User: How can a minibinder grip a bacterial lactamase at a site where an exposed strand edge and aromatic side chains lie among charges of both signs?

Target: MEITYLGHSCFKLKSKAGLVVYIDPFDPAMVGESLPKDVADVLLISHSHQDHSNTEVITGALNRDKTFVVDKEGEYEIAGVLVTALKTYHDKVDGAERGKNLVFSVMMDGLNLVHLGDLGHKLSSGAIEKLGSVDVLMTPVGGEYTIETETALETVKDISPGFMIPMHYKTEKSADSLNKLATLSHFLEKNKFPTTPESVHKIKLEQSSIPEDTQVLLMNA

Starting binder: SPIRREPLGIAPVSDDYIIVAQKENTFDPGYARIRLIDINNGNKQLASFEGDPAVAIEIFREYIQ

Here is the predicted structure of the unmutated complex.
Amino acid sequence: MEITYLGHSCFKLKSKAGLVVYIDPFDPAMVGESLPKDVADVLLISHSHQDHSNTEVITGALNRDKTFVVDKEGEYEIAGVLVTALKTYHDKVDGAERGKNLVFSVMMDGLNLVHLGDLGHKLSSGAIEKLGSVDVLMTPVGGEYTIETETALETVKDISPGFMIPMHYKTEKSADSLNKLATLSHFLEKNKFPTTPESVHKIKLEQSSIPEDTQVLLMNA
Amino acid sequence: SPIRREPLGIAPVSDDYIIVAQKENTFDPGYARIRLIDINNGNKQLASFEGDPAVAIEIFREYIQ
């Protein structure tokens, strides 16, 4: 399978069979980065904020008549891809301030890929058990509106993924709405996991590609 | 073990699609497997959902619009 990082919290997952899963497409005006229009067979939306729910960038499906949108908790099977959407919160007060957040588990090509969305609280041991063995973990590291950078690192330790991909951080292109987020450099200063020597826009993965011990996989839009 | 799923029902949602609900008898009574079936394409399963049947119906009706 193939992972493309499109910026902020937006990822494109492509199976060997050519099935396309998009996660959290953003509004370019809100984020400050470009996001070209594209196709997706499955679209995962962690919550309704504009920096994660710009469905208009998805113009149709590639391998089916229509894009299947997953924006509700539950367990799905779509064209051989298994998606689990776990209800969490975008804050520490059960959604009272920032609402609900979905954590996604995507089973594709024998890999378990987990996207935390804008997780606002620490996951319970029960929630971590439901995720199972995690090959790739996409984690918000910018703080402010999500778990703080230190809590993100604790969450990575508790899950023990093969790869961890930092997301949802301030860049040089970040619009004013994101100016309070921590930078990738701030995360890297606190990080004690081994880190890939170079950042990549796209990576092809299979089970043999997954490290035995957690490694930070740097990706760029 | 043999899968003995109690059918909750079959609902046509258009001329092309049906929803088939099957209860998982070892779980919560409100928990079911719901399948979206394309009856004009060899009864192909387009998707399935495990959870609340009312939520599944909403999801699948929105998809086929």

Reply: It has to reconcile backbone hydrogen bonding, nonpolar packing and charge. All structures and outcomes here are computed, not measured. Each candidate mutates the binder and is compared with the baseline, the best design so far.

User: Helix residue I59 rests against target F68, K72 and Y76. Is I to Q at position 59 worth keeping?

Reply: Not especially; predicted binding barely changes. Glutamine gives up target F68 but hydrogen-bonds to K72 and the V69 backbone, perhaps an even trade.

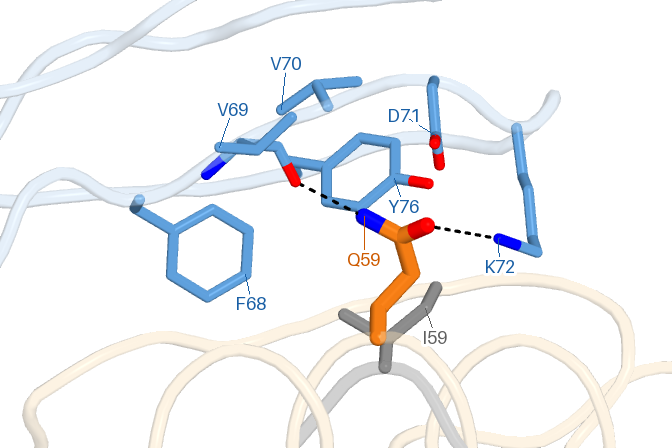
I to Q at position 59, old side chain gray and new orange, with target F68, V69, K72 and Y76 in blue. Dashes in these pictures mark polar contacts in a single prediction; the discussion ignores those that don't recur across predictions.

User: F49, on the binder's fourth strand, contacts target G74 and Y76. Would F to H at position 49 mature affinity?

Reply: No, it sharply erodes predicted affinity, and no reliable bound arrangement emerges. Histidine is probably too polar for this patch.

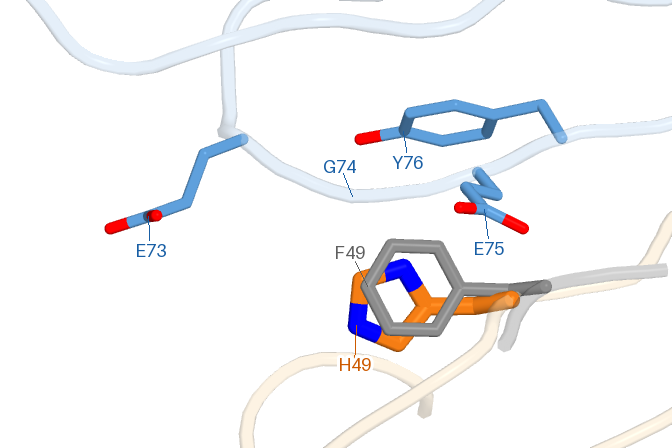
F to H at position 49, overlaid on the baseline pose near target G74 and Y76.

User: Does F to V at position 49, against those same residues, gain or lose affinity?

Reply: Neither; modelled affinity is about the same. Valine still reaches target Y76, suggesting that an aromatic ring is dispensable.

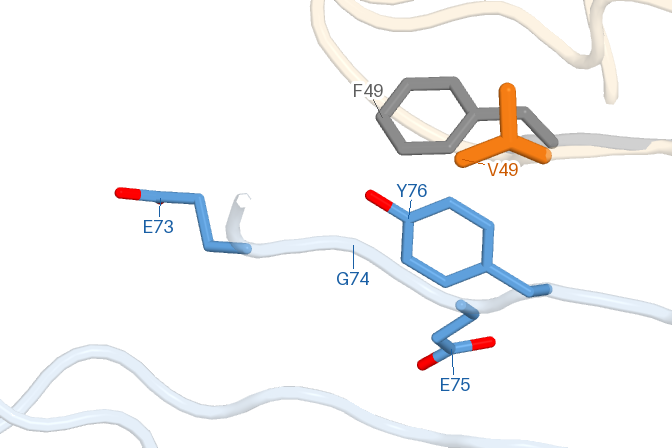
F to V at position 49, near target G74 and Y76.

User: The backbone of terminal Q65 hydrogen-bonds to target K66. What affinity change is expected from Q to R at position 65?

Reply: None to speak of is predicted. The bond persists, presumably because it needs no particular side chain.

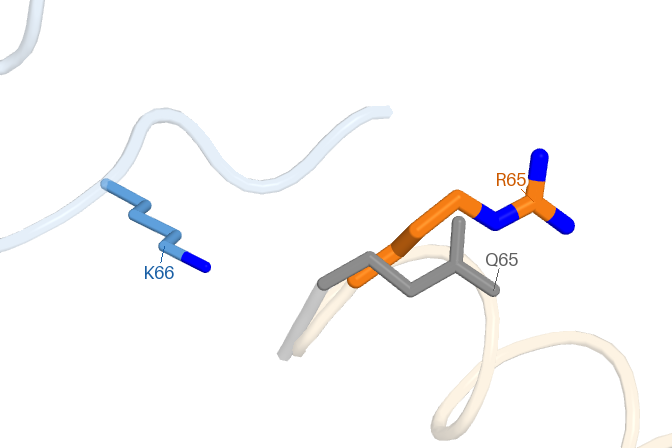
Q to R at position 65, beside target K66.

User: On the strands, Y31 grazes target E75 and Q45 hydrogen-bonds to target E77. Helix residue Y63 hydrogen-bonds to target R64 and K66 and lies against K66, T67 and F68. Do Y to T at position 31, Q to L at position 45 and Y to L at position 63 together reduce binding?

Reply: Yes, predicted binding falls steeply, leaving the binder's placement uncertain. Losing the Y63 network is a plausible cause, but the mutations cannot be separated here.

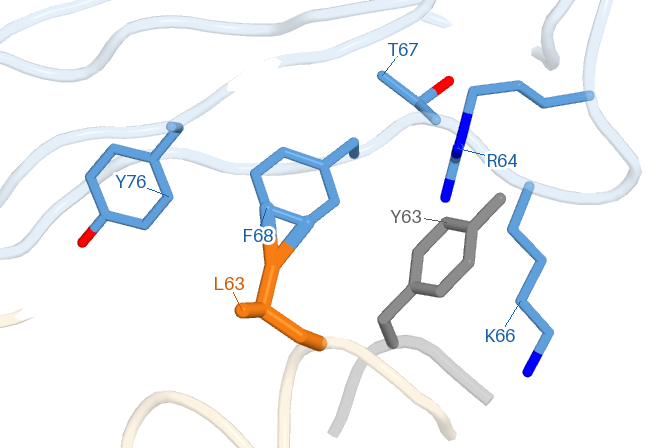
Y to L at position 63, near target R64, K66, T67 and F68.

User: Does changing only that tyrosine, Y to V at position 63, improve binding?

Reply: No, computed binding is far worse, again without a dependable complex. Valine likely lacks the reach and hydroxyl group this spot needs.

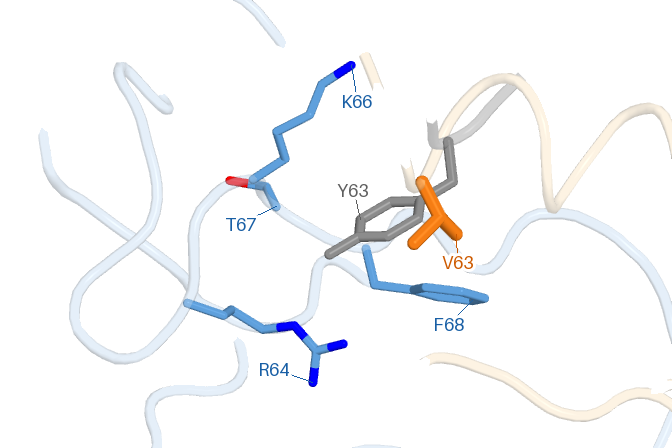
Y to V at position 63, overlaid on the baseline pose near target R64, K66 and F68.

User: Strand residue E50 pairs backbone to backbone with target E75, their negative charges close together. Is E to I at position 50 worth adopting?

Reply: Yes, predicted binding improves, and this becomes the baseline. The pairing survives, though binder Q45 loses its bond to target E77. Relief of charge repulsion probably explains the gain.

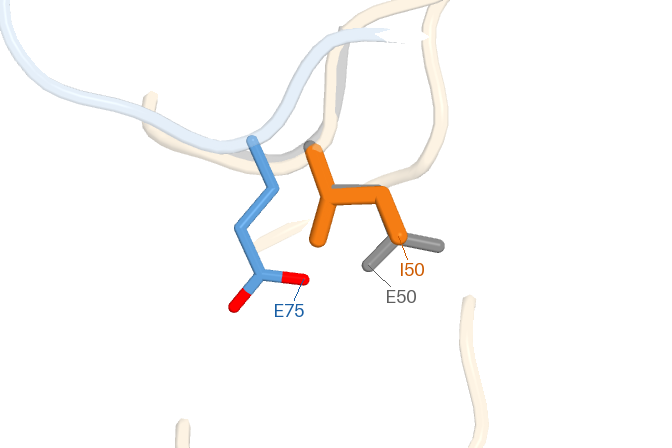
E to I at position 50, beside target E75.

User: I59 still meets target F68, K72 and Y76. Would I to L at position 59 mature affinity?

Reply: No, computed affinity stays flat. Leucine keeps target K72 and Y76 but loses F68, while binder V55 picks up K72, possibly compensating.

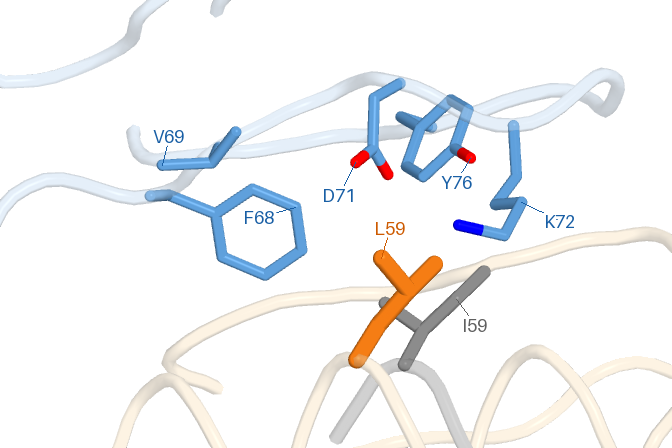
I to L at position 59, near target F68, K72 and Y76.

User: With F49 against target G74 and Y76, does F to I at position 49 gain or lose affinity?

Reply: It gains predicted affinity and joins the baseline. Isoleucine touches target Y76, and binder E62 loses its salt bridge to target K72. Isoleucine may fit better than bulky phenylalanine or smaller valine, though the contacts alone don't explain the gain.

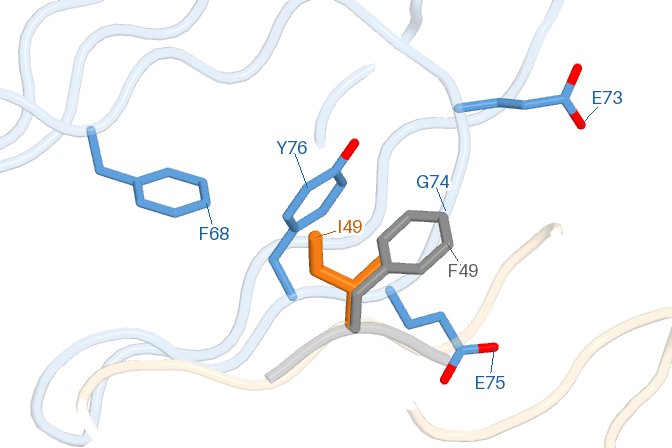
F to I at position 49, near target F68, G74 and Y76.

User: A47, on the same strand, sits against target F68. What is expected from A to L at position 47?

Reply: A large decrease in modelled affinity. Leucine reaches target F68 and I78, but binder I59 loses target Y76 and binder F60 loses target F68. The added bulk seems to wedge the helix away.

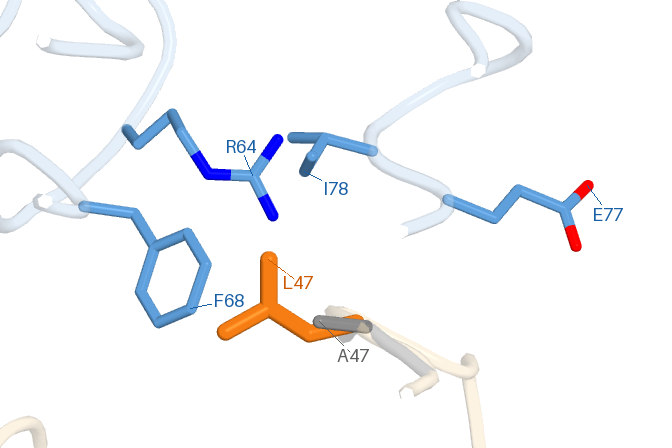
A to L at position 47, near target F68 and I78.

User: I50 pairs with target E75, I59 meets target F68, K72 and Y76, and Y63 engages target R64 and K66 through F68. Do I to E at position 50, I to L at position 59 and Y to L at position 63 reduce binding?

Reply: Yes, the predicted loss is severe, with no trustworthy docked structure. Restored repulsion and the missing tyrosine are the likely causes, since L59 alone is roughly neutral.

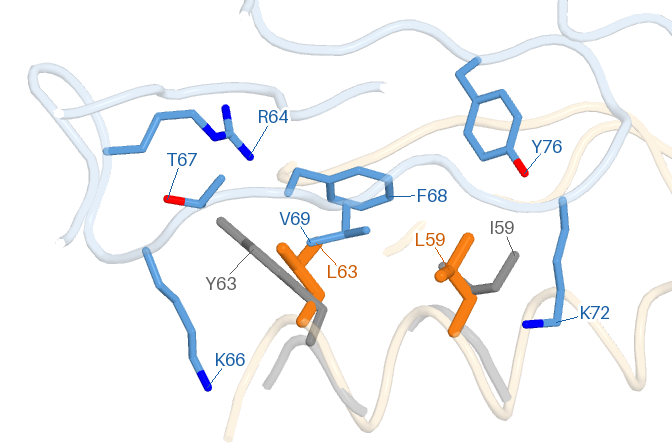
Y to L at position 63 and I to L at position 59, overlaid on the baseline pose near target K66, F68 and Y76.

User: Besides I50 pairing with target E75, helix residues V55 and I64 touch target K72 and, faintly, K66, respectively. Do I to Y at position 50, V to S at position 55 and I to Q at position 64 improve binding?

Reply: No, they make predicted binding worse. Y50 keeps the pairing and leans on target E75, but S55 has no lasting contact and binder Q65 loses its bond to target K66. Those losses may matter, though no single mutation can be blamed.

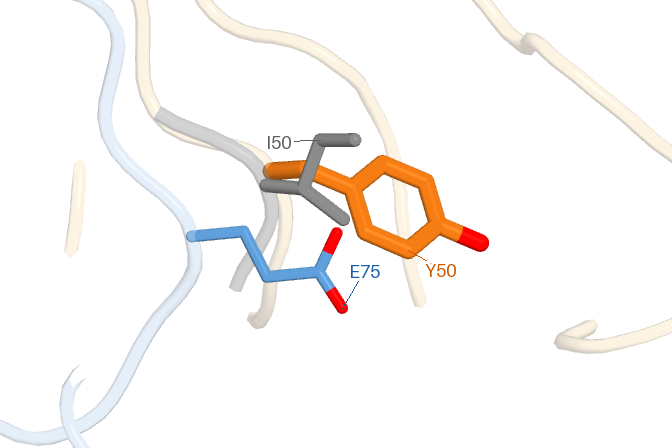
I to Y at position 50, beside target E75.

User: Helix residue E62 now only brushes target K66. Is E to R at position 62 worth keeping?

Reply: Yes, modelled binding improves, making this the baseline. Arginine forms a salt bridge with target D71, lies against V69 and hydrogen-bonds to its backbone. That apparently outweighs the backbone hydrogen bonds lost at binder L46 and Y63.

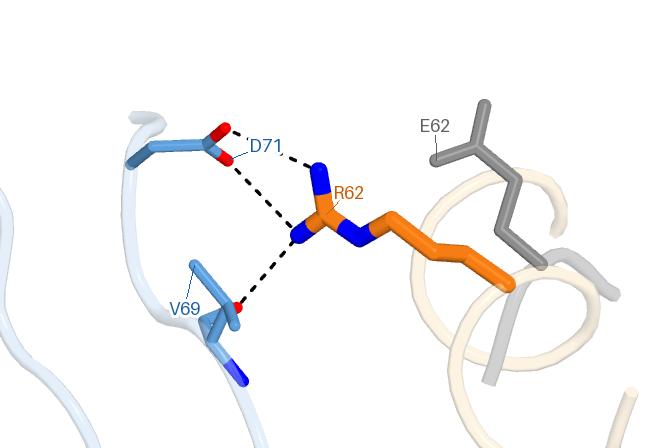
E to R at position 62, near target V69 and D71.

User: Strand residues V13 and Q22 and loop residue D28 make no consistent target contact. Would V to L at position 13, Q to E at position 22 and D to E at position 28 mature affinity?

Reply: Yes, predicted affinity rises, and all three enter the baseline. Only E28 reaches the target, skimming K130, while binder L46 regains its backbone bond to target R64. Charge attraction may help, but the credit belongs to the set.

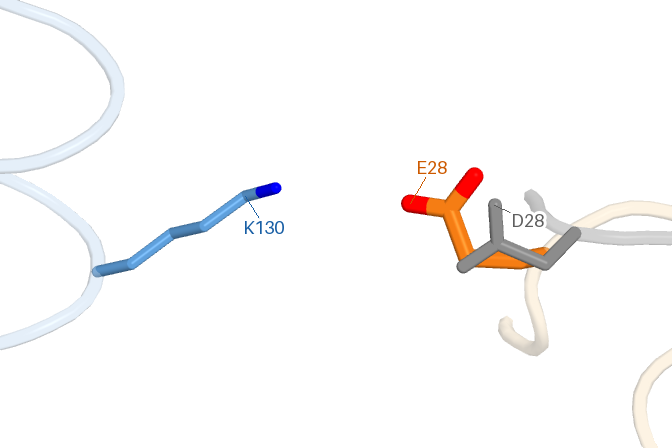
D to E at position 28, near target K130.

User: Binder I64 grazes target K66. Does I to L at position 64 gain or lose affinity?

Reply: Neither, by prediction, so the baseline stands. The L64 backbone hydrogen-bonds to target K66, evidently adding little.

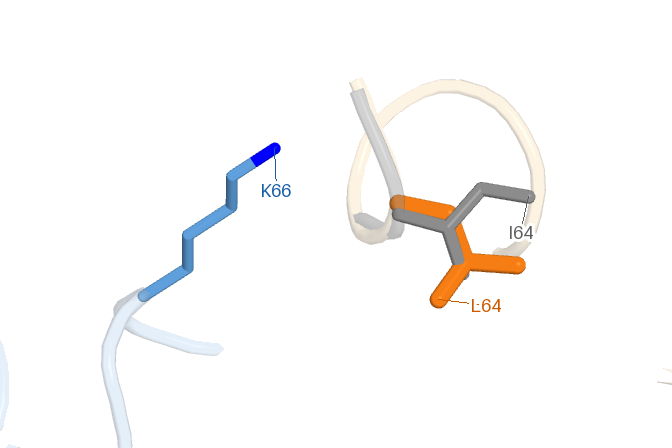
I to L at position 64, beside target K66.

User: E28 lightly touches target K130. What is the expected change for E to M at position 28?

Reply: A decrease in computed affinity. Methionine makes no stable contact, suggesting that even a loose attraction between opposite charges counts here.

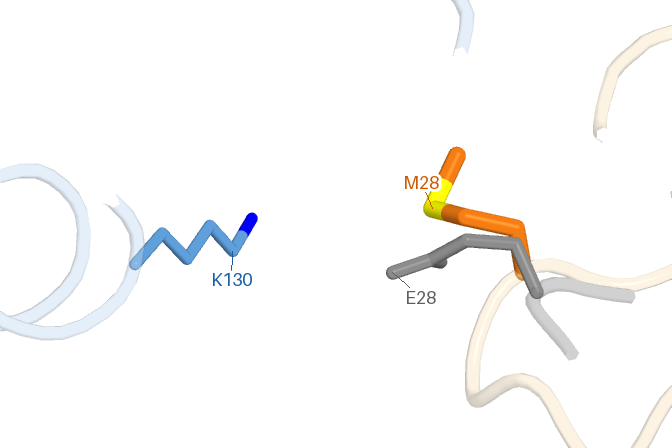
E to M at position 28, near target K130.

User: R62 engages target V69 and D71. Does R to D at position 62 reduce binding?

Reply: Yes, it greatly reduces predicted binding. Aspartate loses both partners and merely brushes target K66. It is probably too short, and its charge would repel target D71.

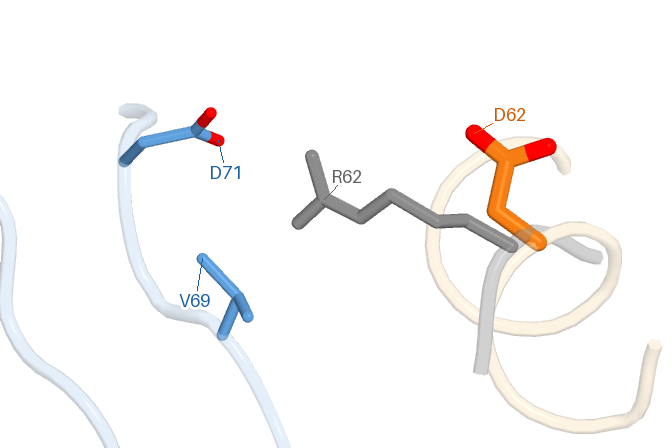
R to D at position 62, near target V69 and D71.

User: Which candidate is best overall?

Reply: The one carrying L13, E22, E28, I49, I50 and R62. It is predicted to bind far better than the start, with a confidently modelled interface.

Final binder: SPIRREPLGIAPLSDDYIIVAEKENTFEPGYARIRLIDINNGNKQLASIIGDPAVAIEIFRRYIQ

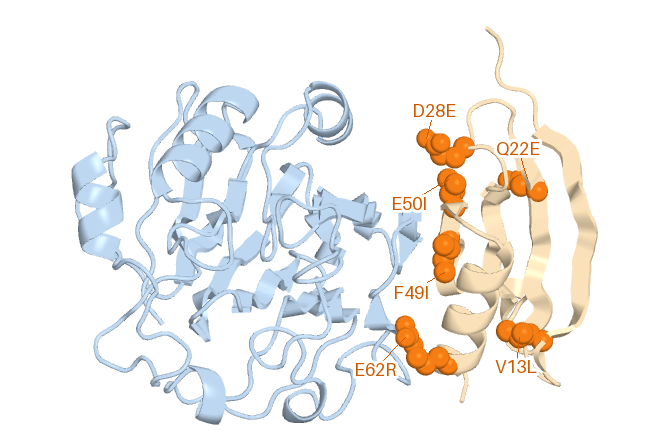
The final complex, target pale blue and binder pale orange, with side chains that differ from the start as orange spheres.

User: What does this target want from a binder?

Reply: The predictions favor a strand that pairs through binder S48 and I50 with the backbone of target E77 and E75. Along it they prefer a small residue at 47, a nonpolar one at 49, ideally isoleucine, and isoleucine over glutamate at 50.

On the helix, they favor tyrosine at 63, with I59 and F60 helping to cover target F68, and arginine at 62 to reach target V69 and D71. Glutamate at 28 seems to suit target K130. Binder positions 59, 64 and 65 tolerate the single mutations tried.

They disfavor bulk at 47, histidine at 49, negative charge at 50 or 62, and an aliphatic replacement for Y63.